Shaping a nanobody against an EnvC family protein

The surface our nanobody covers is a stretch of beta strands and adjoining loops, with aromatic and aliphatic side chains lying beside charged ones. It belongs to a murein hydrolase activator of the EnvC family from Brevundimonas sp., and our sequence may be just one domain of that protein.

Here is the target: LTPPIDGAPSQRFGRGSTGWRWRADRAEARAPASGRVAFAGPLSGWGQVVILDLGPGWRAVVSGLDEAAVETGDRVADGQVLGRSGADGEIAFELRRDERPIDPAPWLR

And here is the starting nanobody: QVQLVESGGGPVEAGGSLRLSCAASGRTLDDYVVAWFRQAPGKEREFLSVLIWDINIISIADSVKGRFTMSRDPAKITVYLQMNGLKPEDTAVYYCAAIDLARARRVYLPEELDDWGQGTQVTVSS

Structure prediction before any mutation:
Amino acid sequence: LTPPIDGAPSQRFGRGSTGWRWRADRAEARAPASGRVAFAGPLSGWGQVVILDLGPGWRAVVSGLDEAAVETGDRVADGQVLGRSGADGEIAFELRRDERPIDPAPWLR
Amino acid sequence: QVQLVESGGGPVEAGGSLRLSCAASGRTLDDYVVAWFRQAPGKEREFLSVLIWDINIISIADSVKGRFTMSRDPAKITVYLQMNGLKPEDTAVYYCAAIDLARARRVYLPEELDDWGQGTQVTVSS
């Protein structure tokens, strides 16, 4: 998997966090792997949310986007732009297996 | 299509609490988004909360954040709306609604939901 945001995260998976977070100022967020967009849309308190179906039992959730560049049903390539953060935004990334958030670090390059 | 039945409404005193239930039948909710709305007399349906079932992501409208919470029970194929600190202005018919995740878009808009329960009345006395 490729991190959706370049650089070091401001917060990693662990106590108090179900994923990684980045401070991002108008930054592009990218697909961590190829897959299908299972959902793209706004959720109050989450910004724009993109959920990727990466295969049986695997999902990636990218949230905090100001604008999504993909729609539900789209197929995306590894590294494809999913959307962009707003000014002084925060992008979150969760890797999930079987409905459970897991530490993405072992899977990231 | 999923069938939804709300329950748990009724009269309650101001400051009190109620837990509403929305039981699904006909299908599991594995691939569904489920939302709560309410409609006060003479008003439009108001979004309250939404849950994306299989990943258990929950979003609560700012107007009720801190007072209302949403949860699920997978064994009973049921979602709940826990309402605390109830006020007379919370008086409304409360609805659950659902849509297949693959068709979900702006789920805070009532017209974007496919399946609706018949609603349960909540009446908060002063």
């Amino acid at each position: 998997l490729t991190p959706p945001i370049d650089g070091a995260p401001s917060q990693r998976f662990g106590r108090g966090s179900t994923g990684w977070r980045w401070r991002a100022d108008r930054a592009e967020a990218r697909a961590p792997a190829s897959g299908r967009v299972a959902f793209a849309g706004p959720l109050s308190g989450w910004g724009q949310v993109v959920i990727l179906d990466l295969g049986p039992g695997w999902r990636a959730v990218v949230s905090g986007l100001d604008e999504a560049a993909v729609e539900t049903g789209d197929r995306v390539a590894d590294g494809q732009v999913l959307g962009r953060s707003g000014a002084d935004g925060e992008i979150a990334f969760e890797l999930r297996r079987d409905e459970r958030p897991i530490d993405p670090a072992p899977w990231l390059r | 299509q999923v069938q939804l039945v709300e329950s748990g409404g009724g009269p309650v005193e101001a400051g009190g609490s109620l837990r509403l239930s929305c039981a699904a039948s006909g299908r599991t909710l594995d691939d569904y988004v489920v939302a709560w709305f309410r409609q006060a007399p003479g008003k439009e349906r108001e979004f309250l909360s939404v849950l994306i079932w299989d990943i258990n992501i929950i979003s609560i409208a700012d107007s009720v954040k801190g007072r209302f919470t949403m949860s699920r029970d997978p064994a009973k194929i049921t979602v709940y709306l826990q309402m605390n600190g109830l006020k007379p202005e919370d008086t409304a018919v409360y609805y659950c609604a659902a849509i297949d995740l693959a068709r979900a878009r702006r789920v805070y808009l009532p017209e974007e939901l496919d399946d609706w329960g018949q609603g349960t009345q909540v009446t908060v006395s002063s």

Every structure and binding verdict you will meet is computed, not measured. Residues are numbered sequentially along each chain, with no antibody scheme. Each mutant is compared with the parent sequence, meaning the best design so far.

We begin in CDR2, where the D54S variant of the binder is predicted to lose affinity. In the parent sequence, Asp54 forms a salt bridge with the target's Arg59. Serine has no charge to offer that arginine, a plausible reason why the mutant finds no reliable placement on the target.

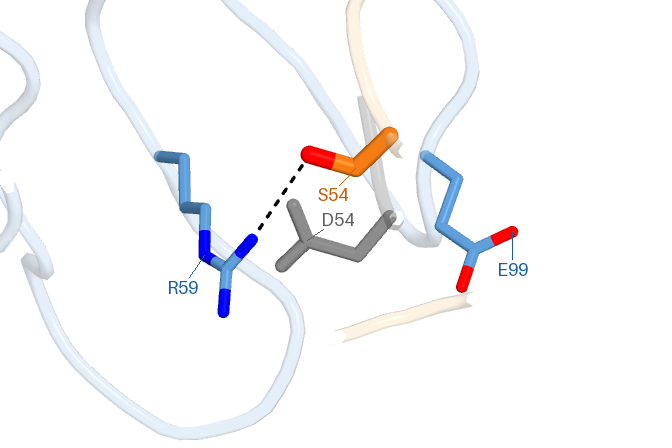
D54S beside target Arg59 and Glu99, with the old side chain in gray, the new one in orange and target residues in blue. Each close-up shows one of several predicted models, with close polar atoms joined by dashes; some don't hold up in repeat predictions, and the text doesn't count them.

The I52D variant probably binds the target far worse. Ile52, also in CDR2, rests against the ring of the target's Phe39. Aspartate would bring a charge that prefers water into a hydrophobic contact, and the model yields no convincing complex.

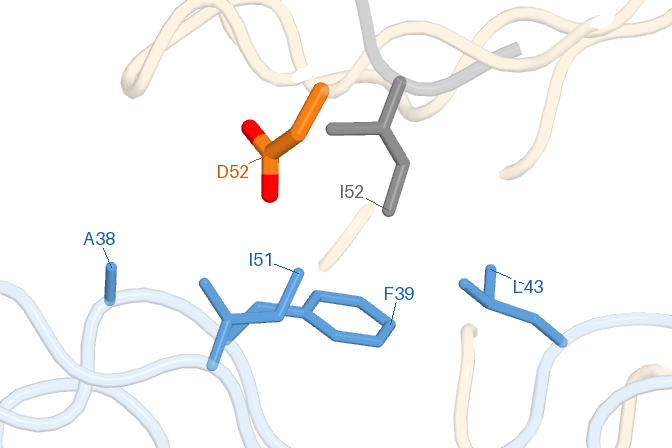
I52D with target Ala38, Phe39, Leu43 and Ile51.

At the same position, I52V makes predicted binding much weaker. Valine is hydrophobic and only one carbon smaller than isoleucine, yet the binding mode becomes uncertain. I infer that the contact with target Phe39 needs reach as well as hydrophobicity.

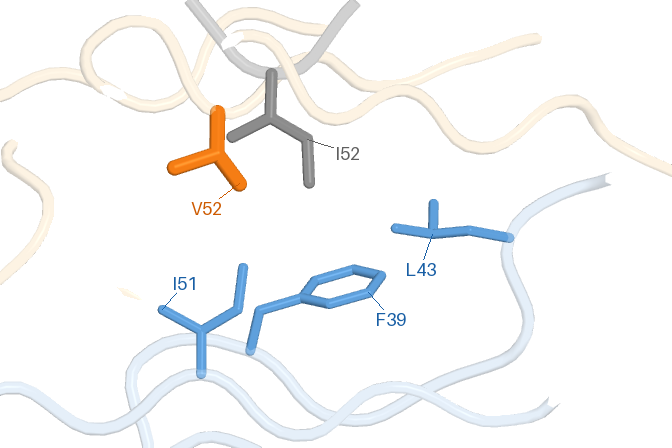
I52V with target Phe39, Leu43 and Ile51.

Over in CDR3, Y108V renders the binder much less potent at binding the target in the calculation. Tyr108 lies against the target's Pro42, as aromatic rings often do with proline. With valine there is no dependable pose, so we cannot tell whether losing that contact is the cause.

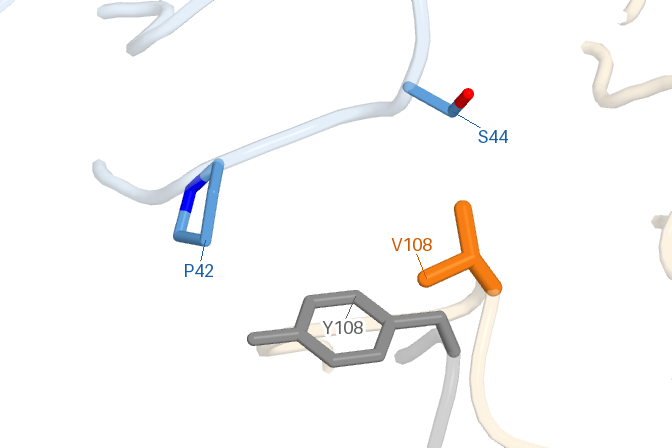
Y108V with target Pro42 and Ser44.

The D31E variant is expected to lose affinity. Asp31, in CDR1, has no lasting contact with the target, and glutamate keeps its charge while adding a carbon. Still, the mutant cannot be placed with confidence, and the contacts do not tell us why.

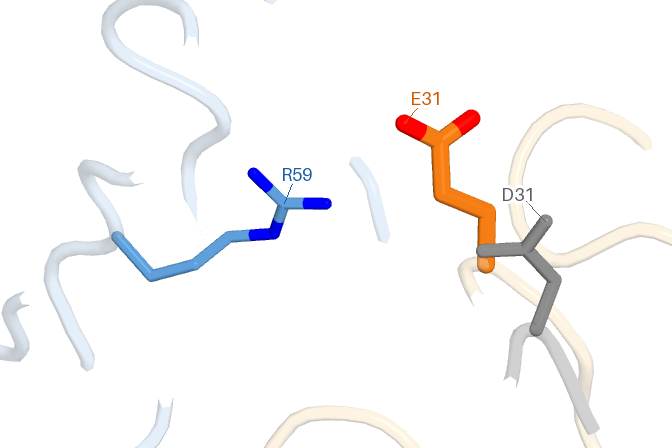
D31E with target Arg59.

The I58L variant probably binds the target worse. Ile58, in CDR2, hydrogen bonds to the target's Trp46 through its backbone, which leucine could do too. But no clear pose emerges, perhaps because isoleucine's branching near the backbone helps hold the chain in shape.

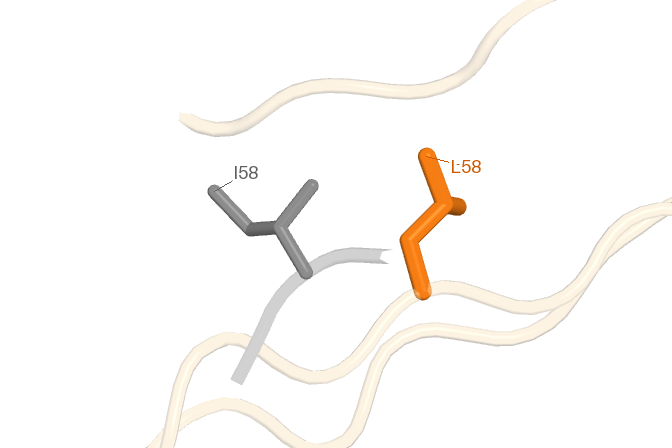
I58L, with no target residue near enough to draw.

Together, T28S in CDR1 and W53V in CDR2 make predicted binding stronger. Neither position touches the target consistently, before or after. What appears is a salt bridge elsewhere, between Lys76 of the binder's framework and the target's Glu99. The effect seems indirect, and we cannot credit either replacement alone. Both enter the parent sequence.

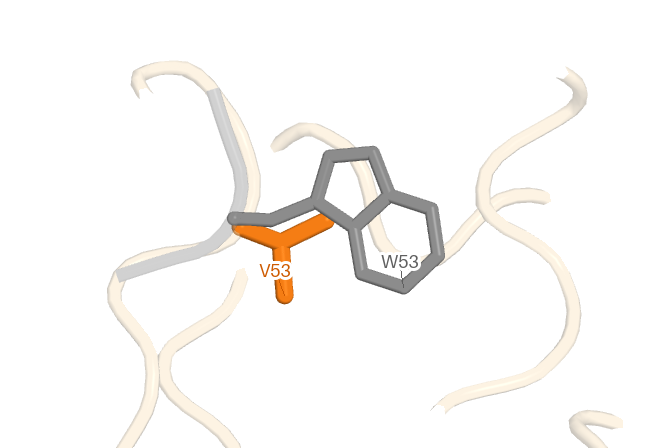
W53V, with no target residue near enough to draw.

L101W is predicted to render the binder far less potent at binding the target. Leu101, in CDR3, leans on the target's Phe39. Tryptophan could in principle stack there, but the mutant has no trustworthy pose, suggesting that its broad, rigid rings do not fit.

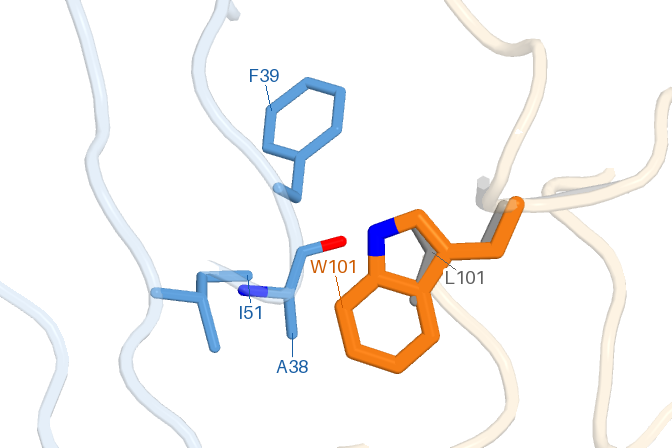
L101W laid onto the parent's pose, with target Ala38, Phe39 and Ile51.

The Y108W variant loses a great deal of predicted affinity. In the current parent sequence, Tyr108 only grazes the target's Pro42. A larger ring might have extended that contact, but the complex becomes uncertain, and so faint a contact hardly explains so large a loss.

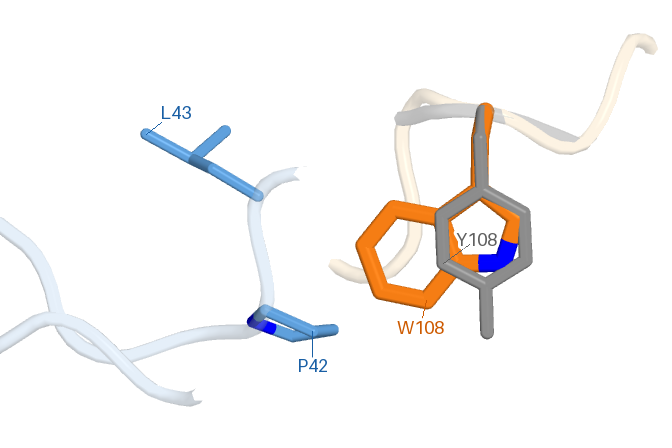
Y108W laid onto the parent's pose, with target Pro42 and Leu43.

Made on the current parent sequence, the I52V variant probably binds far worse. Once more, shortening the side chain that meets target Phe39 leaves no credible pose. Seeing this in both backgrounds strengthens the case for isoleucine.

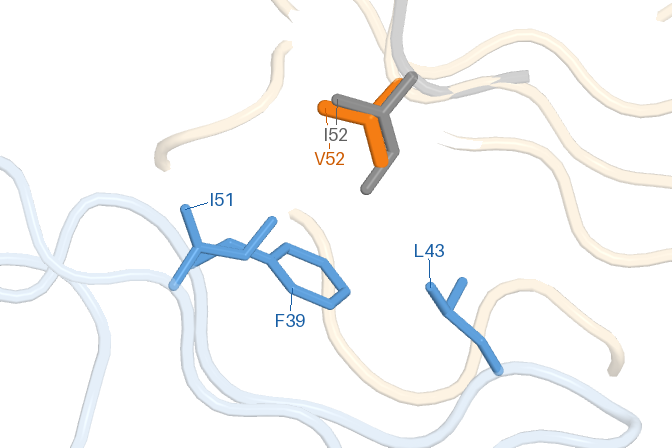
I52V with target Phe39, Leu43 and Ile51.

D54Y and I55R, together in CDR2, make modelled binding much weaker. In the parent sequence, Asp54 pairs with target Arg59, though it also sits near the like charge of target Glu99. Ile55 contacts target Ile51, and its backbone hydrogen bonds to target Arg96. The mutant, which has no settled pose, removes an acid and adds a positive charge near those arginines. Either replacement could be responsible.

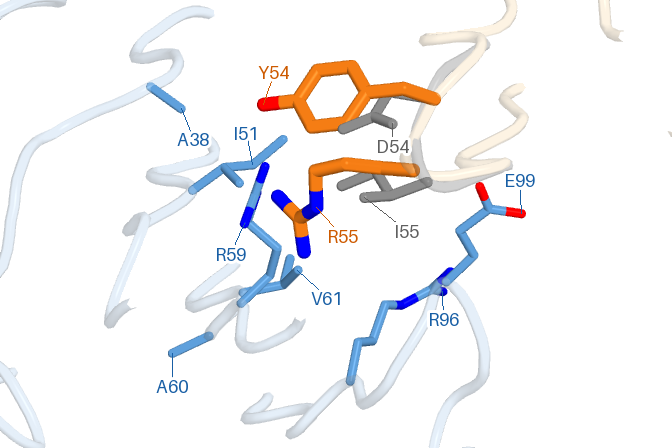
D54Y and I55R laid onto the parent's pose, with target Ile51, Arg59, Arg96 and Glu99 among the residues drawn.

Y108D renders the binder more potent at binding the target, by prediction. Tyrosine's glancing touch on target Pro42 disappears, and aspartate makes no regular contact in its place. Since valine and tryptophan both fared badly, this position may suit a polar side chain facing water, although the contacts cannot establish that. Asp108 joins the parent sequence.

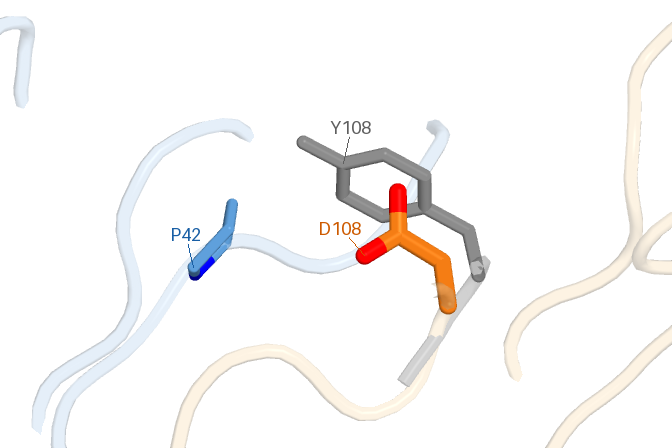
Y108D with target Pro42.

The R106I variant is expected to keep about the same affinity. Arg106, in CDR3, lies against the target's Pro42, and isoleucine does likewise, so the contact apparently needs carbon rather than charge. The binder's Ile55 also gains contact with target Arg59, without evident benefit. The parent sequence keeps its arginine.

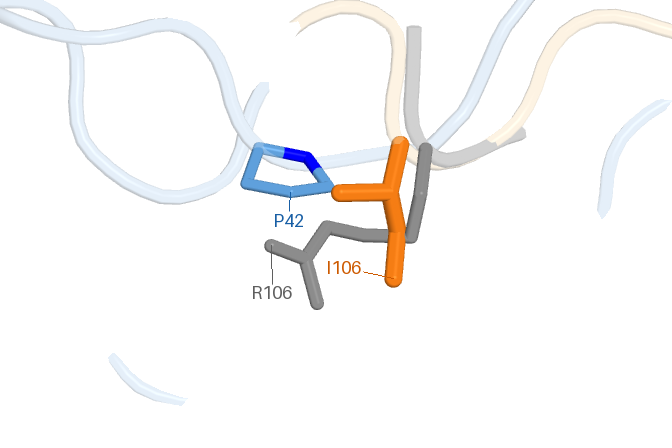
R106I with target Pro42.

The I57E variant probably binds the target far worse. Ile57, in CDR2, nestles against the target's Trp46, Val61 and Arg96. You might expect glutamate to pair with that arginine, but no reliable complex results. Burying a charge beside tryptophan and valine presumably costs too much.

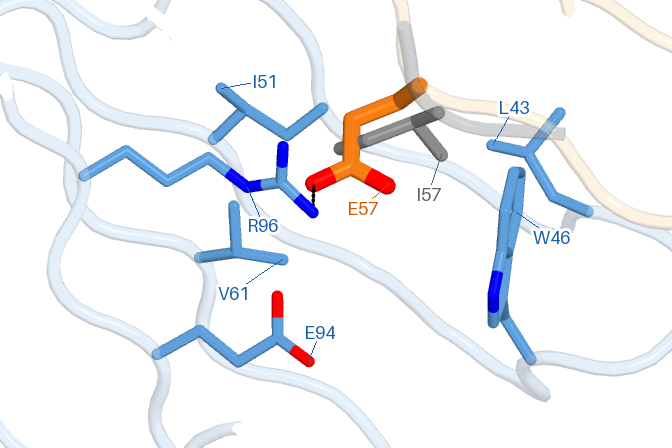
I57E with target Trp46, Val61, Arg96 and their neighbors.

A102K makes predicted binding essentially no different. Ala102, in CDR3, just brushes the target's Thr72, and so does lysine, which suggests an open edge of the interface. Binder Ile55 again picks up target Arg59, but the parent sequence stays as it is.

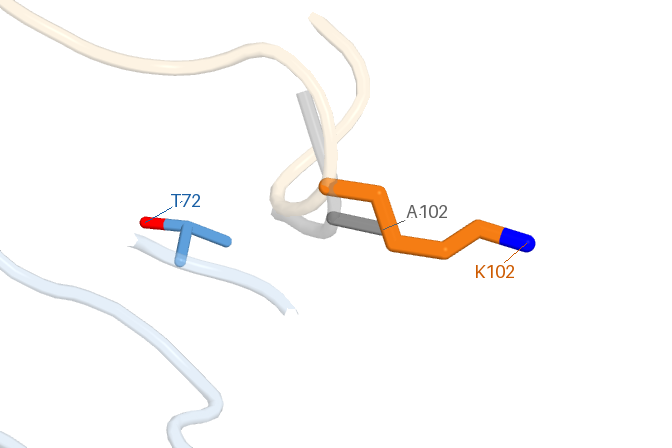
A102K with target Thr72.

D54H with I57M renders the binder less potent at binding in the model. His54 lies against target Arg59 and hydrogen bonds to it, in place of the salt bridge. Met57 keeps target Trp46 but exchanges Val61 and Arg96 for Leu43 and Val49, while binder Ile52 gains target Ile51. The lost charge pair would fit the D54S result, but the shifted packing could matter too.

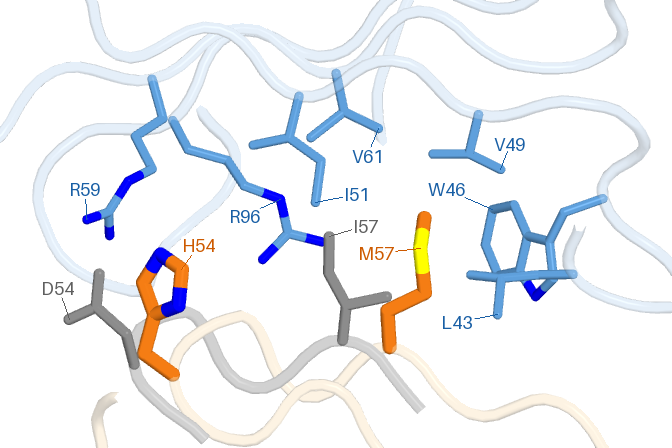
D54H and I57M with target Leu43, Trp46, Val49, Arg59, Val61 and Arg96 among the residues drawn.

The L101R variant gains predicted affinity. Arginine keeps leucine's contact with target Phe39 and adds a hydrogen bond to the backbone of target Ala38, while binder Ile55 gains contact with target Arg59. Unlike tryptophan, arginine is slender and flexible, which may let it follow the ring and reach a polar partner. That seems to outweigh its closeness to the positive charge of target Arg59, and the replacement is kept.

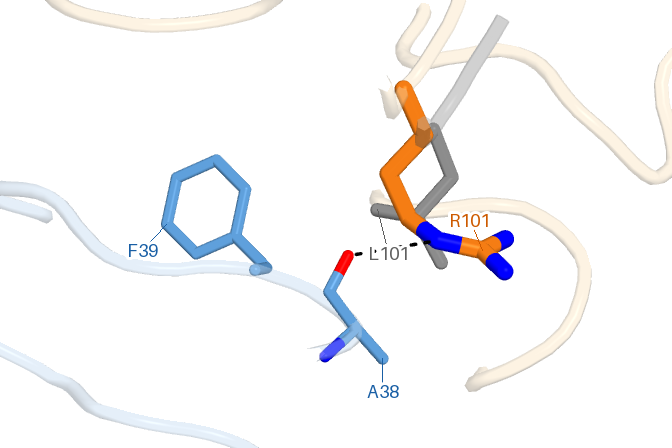
L101R with target Ala38 and Phe39.

That gives us the best design overall, carrying T28S, W53V, L101R and Y108D. It is predicted to bind far better than the starting nanobody, although confidence in its modelled interface is only moderate.

Here is its sequence: QVQLVESGGGPVEAGGSLRLSCAASGRSLDDYVVAWFRQAPGKEREFLSVLIVDINIISIADSVKGRFTMSRDPAKITVYLQMNGLKPEDTAVYYCAAIDRARARRVDLPEELDDWGQGTQVTVSS

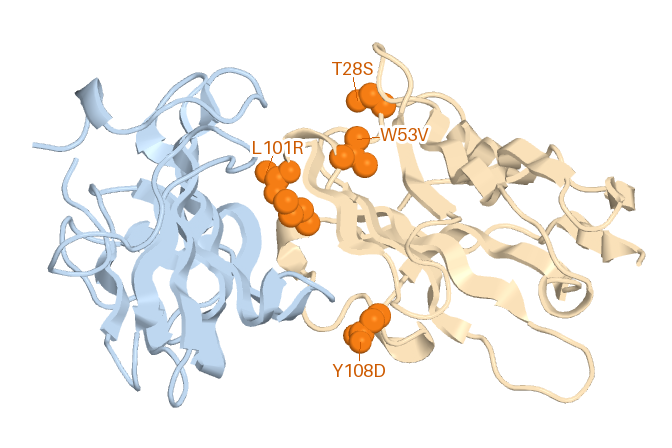
The whole final complex, with the target in pale blue, the binder in pale orange and side chains that differ from the start as orange spheres.

So what does this target want? The predictions favor a hydrophobic center supplied by CDR2: Ile52 on target Phe39, Ile55 on target Ile51 and Arg59, and Ile57 among target Trp46, Ile51, Val61 and Arg96. Beside it, the binder's Ile58 and Ser59 make hydrogen bonds to target Trp46 and Ser44. They also favor complementary charges, with Asp54 facing target Arg59, and the framework's Arg72 and Lys76 facing target Glu99, though those framework residues are never varied.

In CDR3, the preference is for a long, flexible arginine at 101, joining Ala104 on target Phe39 while reaching the target's backbone. Position 106 covers target Pro42 with either arginine or isoleucine, 102 tolerates lysine, and 108 does best with an aspartate that needs no contact at all.

The predictions argue against acids at binder positions 52 and 57, a shorter side chain at 52, giving up the acid at 54, tryptophan at 101, and valine or tryptophan at 108. Be wary even of conservative replacements such as D31E and I58L, because in these models a side chain can matter without gripping the target itself.